The target is the putative ABC transporter ATP-binding protein YxlF, from bacteria.

Target sequence: MLLQVDGLRKTFGRRVAVDGIGFSLDVGEIVGFLGPNGAGKTTTMRMIAGYLEPDEGVAKIFNIDVAQERRRAQERLGYLPEGAPLYGEMTPWTFLRFVAETRGMSREAARHAVRRAAQDARLGETIDQPIETLSKGYRRRVGLASALLHDPLLLILDEPTDGLDPNQRHAVRDLIRKLGEERGLIISTHSLEEVEAVCTRAIVIDQGRIVADKTPEALKEEHGSLERAFQTLTRGEERV

Starting binder: SLEEEIKEKLEEMEAYAHSDSMKEFIKSLKKEFKKISSSDDVSEEELEKFKDFLQILLNLVINNNQ

Predicted complex (target, then binder):
């Protein structure tokens, strides 16, 4: 079992941001977190990635408790936060090599890891161009490559296609599908198109709780369309 | 403020800067922060995303030094 999440809870002041979320994920699954803004998607992903301590519950990666053994758990996952900003005069090569060395890789291991991650993210010849000259889509791929350097089996991607034009969005979707062949993925999105295009499961989150965990096909059969499923399952269920 | 939080994270990273390459990298991050914070259209959302990215990098630095 790659990921096991049980009863995660997080409160900020009086607001319960995540209220008992639990699910599991294995290699080959691409889970889409779908829900309105503020529903608990990012908070849940931060807790699973070890960047936010839960008030209750547990997340385990290969049976490693993320809260108790944060460093060991983080070696097994890659995390791409929303809109990871990469600007400036450095090249993807320089940036990625630095990140790999910061993870503790030797100079030679870092070089090898960067080459593999750049290939997996399909950076091509852009690896030697200043990041500031790259399109938003290629900058997103640089961020994805940085999350892949240590060869994780779990990837957590926050809004990975948001803000991209149709061609860039298509290219990133293909990367997500390919990466999901031998990994488990969690992606967050507010886009029903993305769920249909890349996800093997959709987890609908509303008010800090999972309100559905089904294949996109099952949601469509049950509700008529993903759009109708979303409207029925979230705070927008009333139709006047 | 988000600007103060970002400055604190950059300063914390500097405490772990042992090599010329780490120092140059942090200098590049400071340059990017200055660009973001001096933009006419900078939003709290963009600063928050930069802060979250810095937290990921800082955790890597801390993990490697423990």
């Amino acid at each position: 079992m790659l990921l096991q999440v049980d009863g995660l809870r997080k409160t900020f002041g009086r607001r319960v941001a995540v209220d008992g979320i639990g699910f599991s994920l294995d290699v080959g699954e691409i889970v889409g977190f779908l829900g309105p803004n503020g529903a608990g998607k990012t908070t849940t992903m931060r807790m699973i990635a070890g960047y936010l301590e839960p008030d209750e519950g547990v997340a385990k990666i290969f049976n490693i408790d993320v809260a108790q053994e944060r460093r060991r758990a983080q070696e097994r996952l890659g995390y791409l936060p929303e809109g990871a900003p990469l600007y400036g005069e450095m090249t993807p090569w320089t940036f990625l090599r630095f990140v790999a060395e910061t993870r503790g890789m030797s100079r030679e291991a870092a070089r090898h890891a960067v080459r593999r991650a750049a290939q997996d993210a399909r950076l091509g010849e852009t690896i030697d161009q200043p990041i500031e000259t790259l399109s938003k889509g290629y900058r997103r791929r640089v961020g994805l490559a940085s999350a892949l350097l240590h060869d994780p089996l779990l990837l957590i991607l926050d809004e990975p296609t948001d803000g991209l034009d149709p061609n860039q969005r298509h290219a990133v979707r293909d990367l997500i599908r390919k990466l999901g062949e031998e990994r488990g993925l969690i992606i967050s999105t507010h886009s029903l198109e993305e769920v249909e295009a890349v996800c093997t499961r959709a987890i609908v989150i509303d008010q800090g709780r999972i309100v559905a965990d089904k294949t996109p096909e099952a949601l469509k059969e049950e509700h008529g369309s993903l759009e109708r499923a979303f409207q029925t399952l979230t705070r927008g269920e009333e139709r006047v | 403020s988000l600007e103060e939080e970002i400055k604190e994270k950059l300063e914390e990273m500097e405490a772990y800067a042992h090599s010329d390459s780490m120092k140059e990298f942090i200098k590049s991050l400071k340059k990017e922060f200055k660009k973001i914070s001096s933009s006419d259209d900078v939003s709290e959302e963009e600063l928050e995303k930069f802060k979250d990215f810095l937290q990921i990098l800082l955790n890597l630095v801390i993990n490697n030094n423990q």

All structures and changes in binding described here are computational predictions, not experimental observations.

## Step 1: I36Q

Ile36, on the binder's second helix, has no steady contact with the target. With glutamine in its place, predicted binding is essentially unchanged. Gln36 reaches the target's Leu86 to no evident benefit, and the starting design is kept.

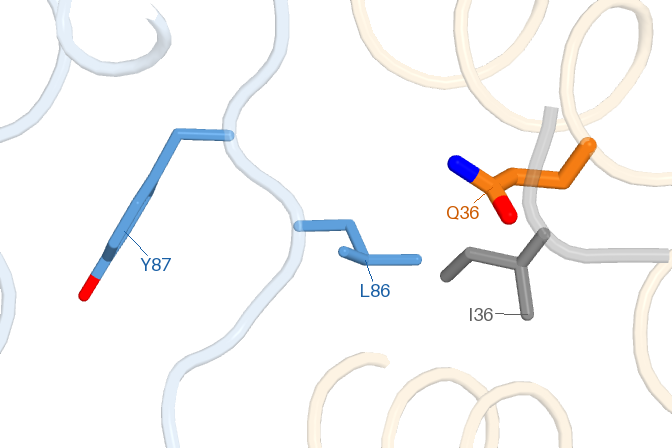
I36Q near target Leu86 and Tyr87, with the old side chain in gray, the new one in orange and target residues in blue. The close-ups each come from a single predicted structure, whose polar contacts are dashed; the text counts only contacts that most of the models share.

## Step 2: I56V

On the binder's third helix, Ile56 rests against the target's Tyr51, Tyr79 and Pro81. Computed binding goes up when it is shortened to valine. Val56 keeps the same partners, while binder Asn59 gains a hydrogen bond to target Gln74, so the smaller side chain may let the helix settle better. I56V is carried forward.

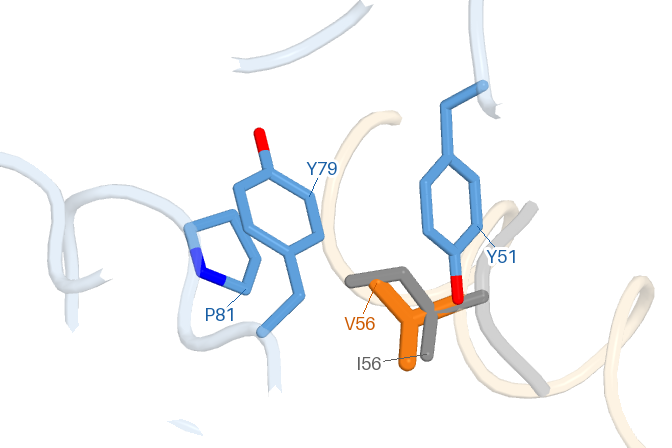
I56V among target Tyr51, Tyr79 and Pro81.

## Step 3: N59V

A turn further along, binder Asn59 touches target Tyr51 and hydrogen-bonds to Arg70 and Gln74. Valine is predicted to be tolerated, with no gain. It keeps the Tyr51 contact but cannot form those bonds, which suggests they contribute little. The edit is set aside.

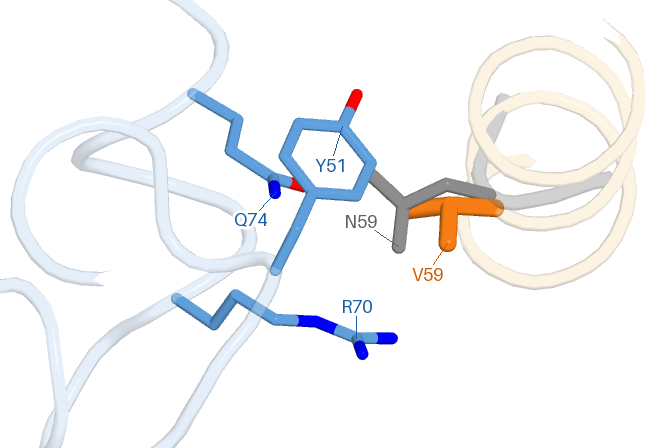
N59V beside target Tyr51, Arg70 and Gln74.

## Step 4: E45K+F53H

Both edits lie on the binder's third helix, where Glu45 has no steady target contact and Phe53 leans on the target's Pro85, Leu86 and Phe95. The pair outperforms the best design so far in silico, and both edits are kept.

Lys45 finds no steady partner either. His53 hydrogen-bonds to the backbone of target Pro81 and Glu82 and fits against Pro81 and Ala84, while binder Leu29, Glu32 and Leu57 gain contacts along the same target loop. Histidine offers a flat ring with polar nitrogens that can satisfy exposed backbone groups. That makes it the likelier contributor, although this step does not separate the edits.

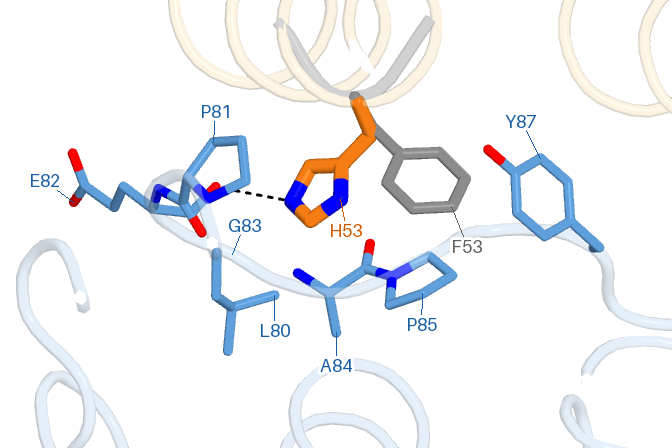
F53H along the target stretch from Leu80 to Pro85, with Tyr87.

## Step 5: H53L

Leucine replaces binder His53, which bonds to the backbone of target Pro81 and Glu82. Computed binding goes down sharply. Leu53 lies against target Pro85 and Tyr87 instead, and these nonpolar contacts apparently cannot make up for the hydrogen bonds. His53 stays.

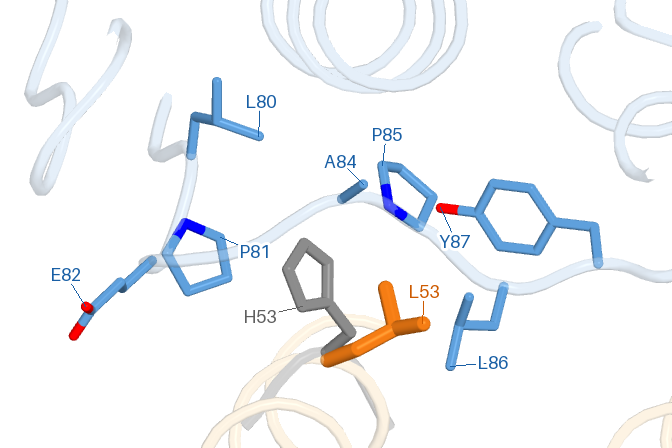
H53L near target Pro81, Glu82, Pro85 and Tyr87.

## Step 6: F50Y+H53L

The same replacement of His53 now comes with an edit at binder Phe50, a turn earlier, which only grazes target Leu86. This design is predicted to bind worse than the best design so far and is dropped. Tyr50 makes fuller contact with Leu86, but Leu53 again lacks the bonds to the target backbone. The loss is smaller than with H53L alone, so tyrosine may partly compensate.

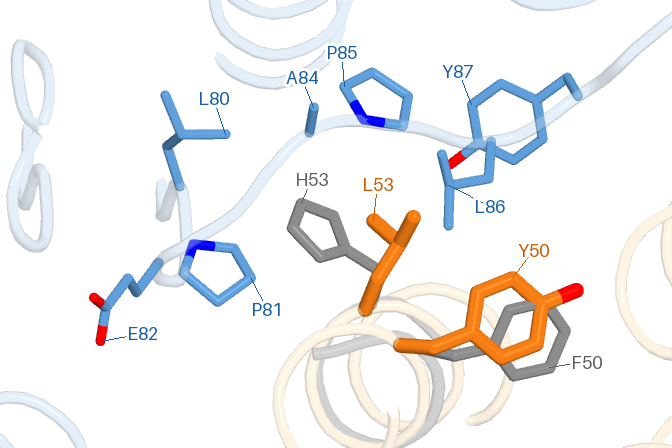
F50Y+H53L with target Pro81, Glu82, Pro85, Leu86 and Tyr87.

## Step 7: N63G

Near the end of the binder's third helix, Asn63 lies against target Arg71, bonds to it through the backbone, and also hydrogen-bonds to Gln74. Predicted binding is reduced with glycine. Only the backbone bond survives, so the lost side-chain contacts are a likely cause, perhaps along with glycine's tendency to loosen helices. Asn63 is retained.

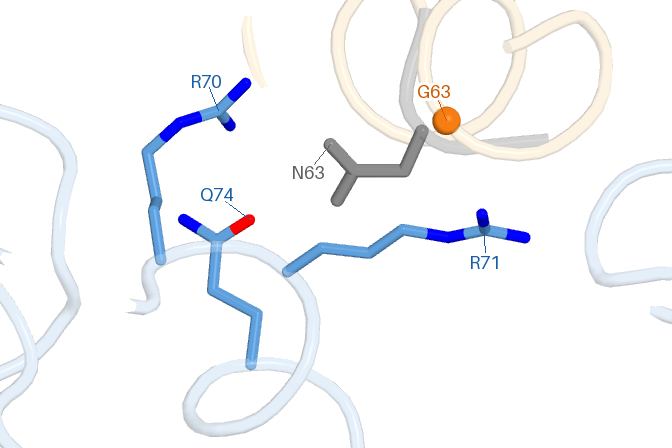
N63G beside target Arg70, Arg71 and Gln74.

## Step 8: H18N+N59V

His18 sits in a binder loop with no steady target contact, and binder Asn59 now touches only target Tyr51. Editing both leaves computed binding about level. Asn18 remains unengaged and Val59 still meets Tyr51, while binder Gln55 and Val61 lose contacts at no apparent cost. Neither edit is kept.

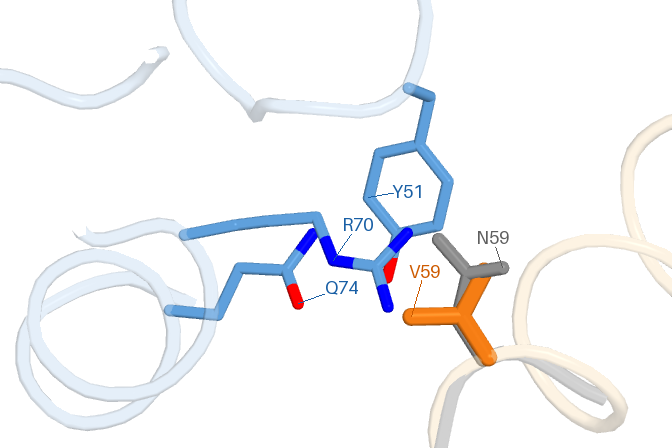
N59V with target Tyr51, Arg70 and Gln74.

## Step 9: N59V

Binder Asn59, resting on target Tyr51, is again edited alone, this time in the design carrying His53. Predicted binding is effectively unchanged. Val59 holds the tyrosine contact while other contacts shuffle around target Thr102 and Arg103. Either side chain seems adequate beside the ring, and Asn59 remains.

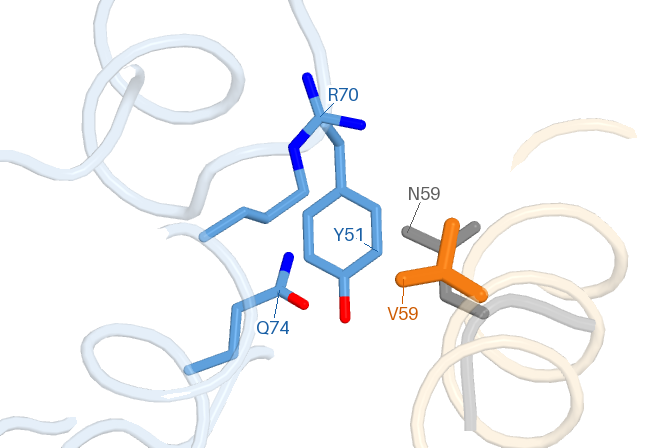
N59V near target Tyr51, Arg70 and Gln74.

## Step 10: H53A

Alanine removes the ring of binder His53, which engages target Pro81, Glu82 and Ala84. The edit is predicted to be damaging and is discarded. Ala53 touches only target Leu86, and the salt bridge from binder Lys35 to target Glu132 disappears. As with leucine, the missing hydrogen bonds are a plausible cause.

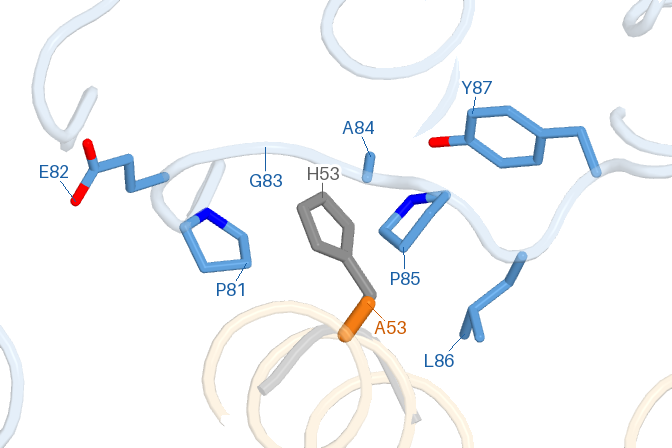
H53A against the target loop from Pro81 to Tyr87.

## Step 11: N59V+L60R

These neighbors on the binder's third helix touch different target residues: Asn59 meets Tyr51, and Leu60 meets Arg103. The edited pair underperforms in silico and is not kept. Val59 adds a contact with target Arg70, and Arg60 reaches Thr102 but brings its positive charge close to Arg103. Since N59V alone is neutral, the loss probably comes from arginine and the repulsion it introduces.

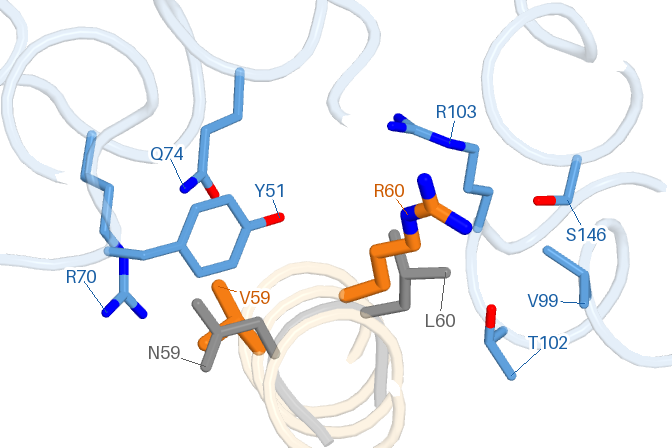
N59V+L60R with target Tyr51, Arg70, Thr102 and Arg103.

## Step 12: E32I+N64A

Glu32, on the binder's second helix, touches target Leu86, while Asn64, on the third, contacts target Thr102 and bonds to its backbone. Together the edits are predicted to be tolerated but bring no advantage. Ile32 spreads across target Leu86, Tyr87 and Gly88, whereas Ala64 hardly reaches Thr102. A gain and a loss may cancel, or both may be minor. The best design so far stands.

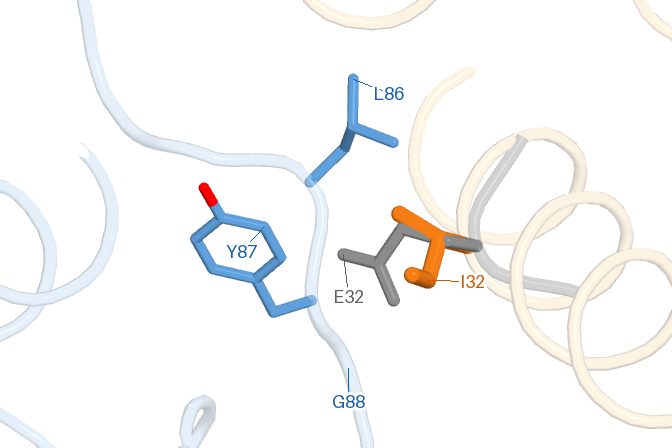
E32I beside target Leu86, Tyr87 and Gly88.

## Step 13: H53G+V56Y

Binder His53, bonded to the target loop's backbone, loses its side chain, and Val56, against target Tyr51, Tyr79 and Pro81, gets a much larger one. Predicted binding is greatly reduced. Gly53 only skims the loop, and Tyr56 finds no new partners. Lost hydrogen bonds, a more flexible helix and crowding could all contribute. Both edits are dropped.

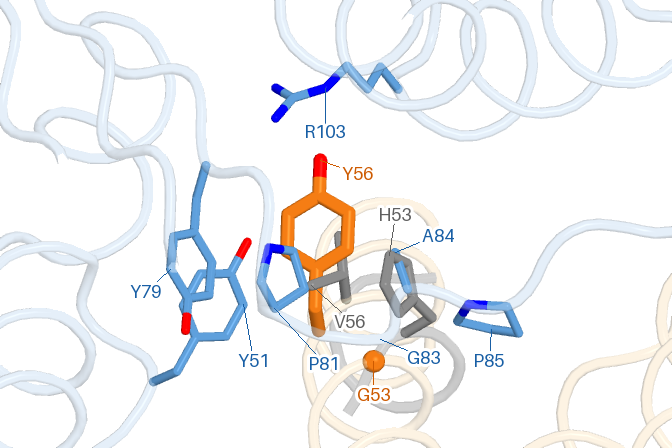
H53G+V56Y among target Tyr51, Tyr79, Pro81, Ala84 and Pro85.

## Step 14: L60N

Binder Leu60, lying against target Arg103, becomes asparagine. The design is predicted to bind better, and L60N is carried forward.

Asn60 both touches and hydrogen-bonds to target Thr102 and Arg103. A neutral amide probably suits this polar spot, as it offers bonds that leucine cannot, without arginine's charge. Shifts elsewhere may also matter: binder Ser19 and Ser21 gain hydrogen bonds to target Glu101, while binder Asn64 loses its bond to Thr102.

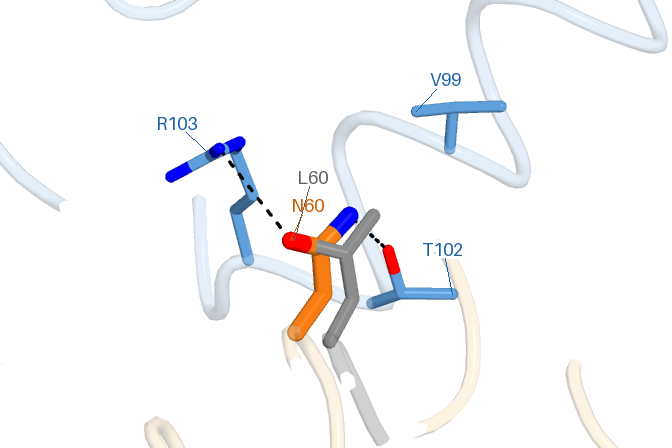
L60N beside target Val99, Thr102 and Arg103.

## Step 15: M22N+D52P

Met22, on the binder's second helix, contacts target Glu101 and Thr102. Asp52, on the third, forms a salt bridge with target Arg46 and touches Pro81. With both edited, computed binding goes down, so neither edit is kept. Asn22 scarcely reaches its neighbors, and Pro52 keeps the Pro81 contact but loses the salt bridge. Proline may also distort the helix, though the two edits' effects are not separated.

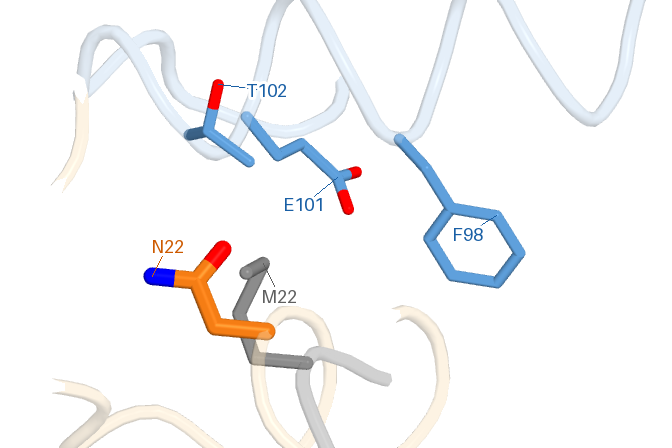
M22N near target Phe98, Glu101 and Thr102.

## Step 16: M22L

Binder Met22, against target Glu101 and Thr102, now becomes leucine. Predicted binding stays about the same, and Met22 is retained. Leu22 makes only faint contact, much as Asn22 does, which hints that D52P is the costlier edit in the previous step.

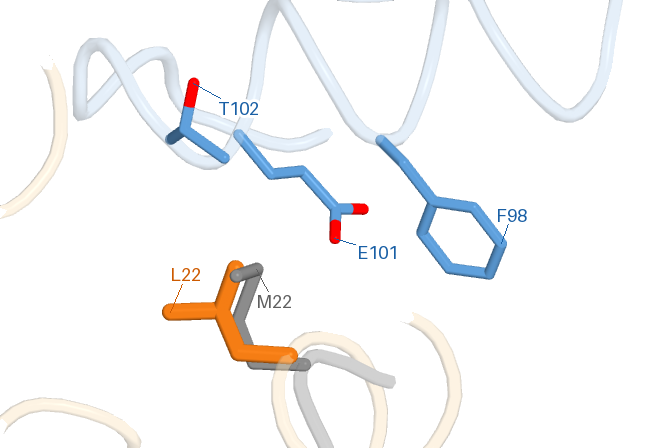
M22L near target Phe98, Glu101 and Thr102.

## The final design and what the target favors

The best design overall carries E45K+F53H+I56V+L60N and is predicted to bind far better than the starting binder, with a confidently modelled interface.

Final binder: SLEEEIKEKLEEMEAYAHSDSMKEFIKSLKKEFKKISSSDDVSEKELEKFKDHLQVLLNNVINNNQ

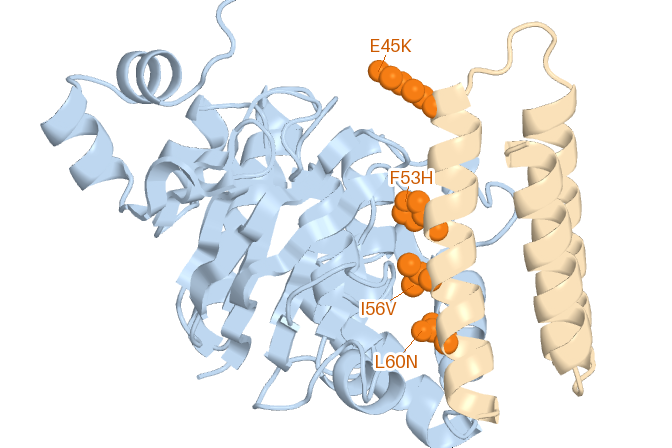
The whole final complex, with the target in pale blue, the binder in pale orange and the side chains that differ from the start as orange spheres.

The predictions favor an interface built mainly on the binder's third helix. They prefer histidine at position 53, bonding to the backbone of target Pro81 and Glu82; a compact nonpolar valine at 56, against Tyr51, Tyr79 and Pro81; and neutral amides at 60 and 63, the first pairing with Thr102 and Arg103, the second with Arg71 and Gln74. Binder Asp52, opposite target Arg46, is probably worth keeping. On the second helix, Phe25 covers target Met90, Phe95 and Phe98, and Lys31 pairs with target Glu89, though no step tests either.

Binder positions 18, 32, 36, 59 and 64 appear to tolerate the edits tried, as 22 does leucine. The predictions argue against leucine, alanine or glycine at 53, positive charge at 60 and glycine at 63. Proline at 52 and a bulky ring at 56 also look best avoided, although each appears only alongside another edit.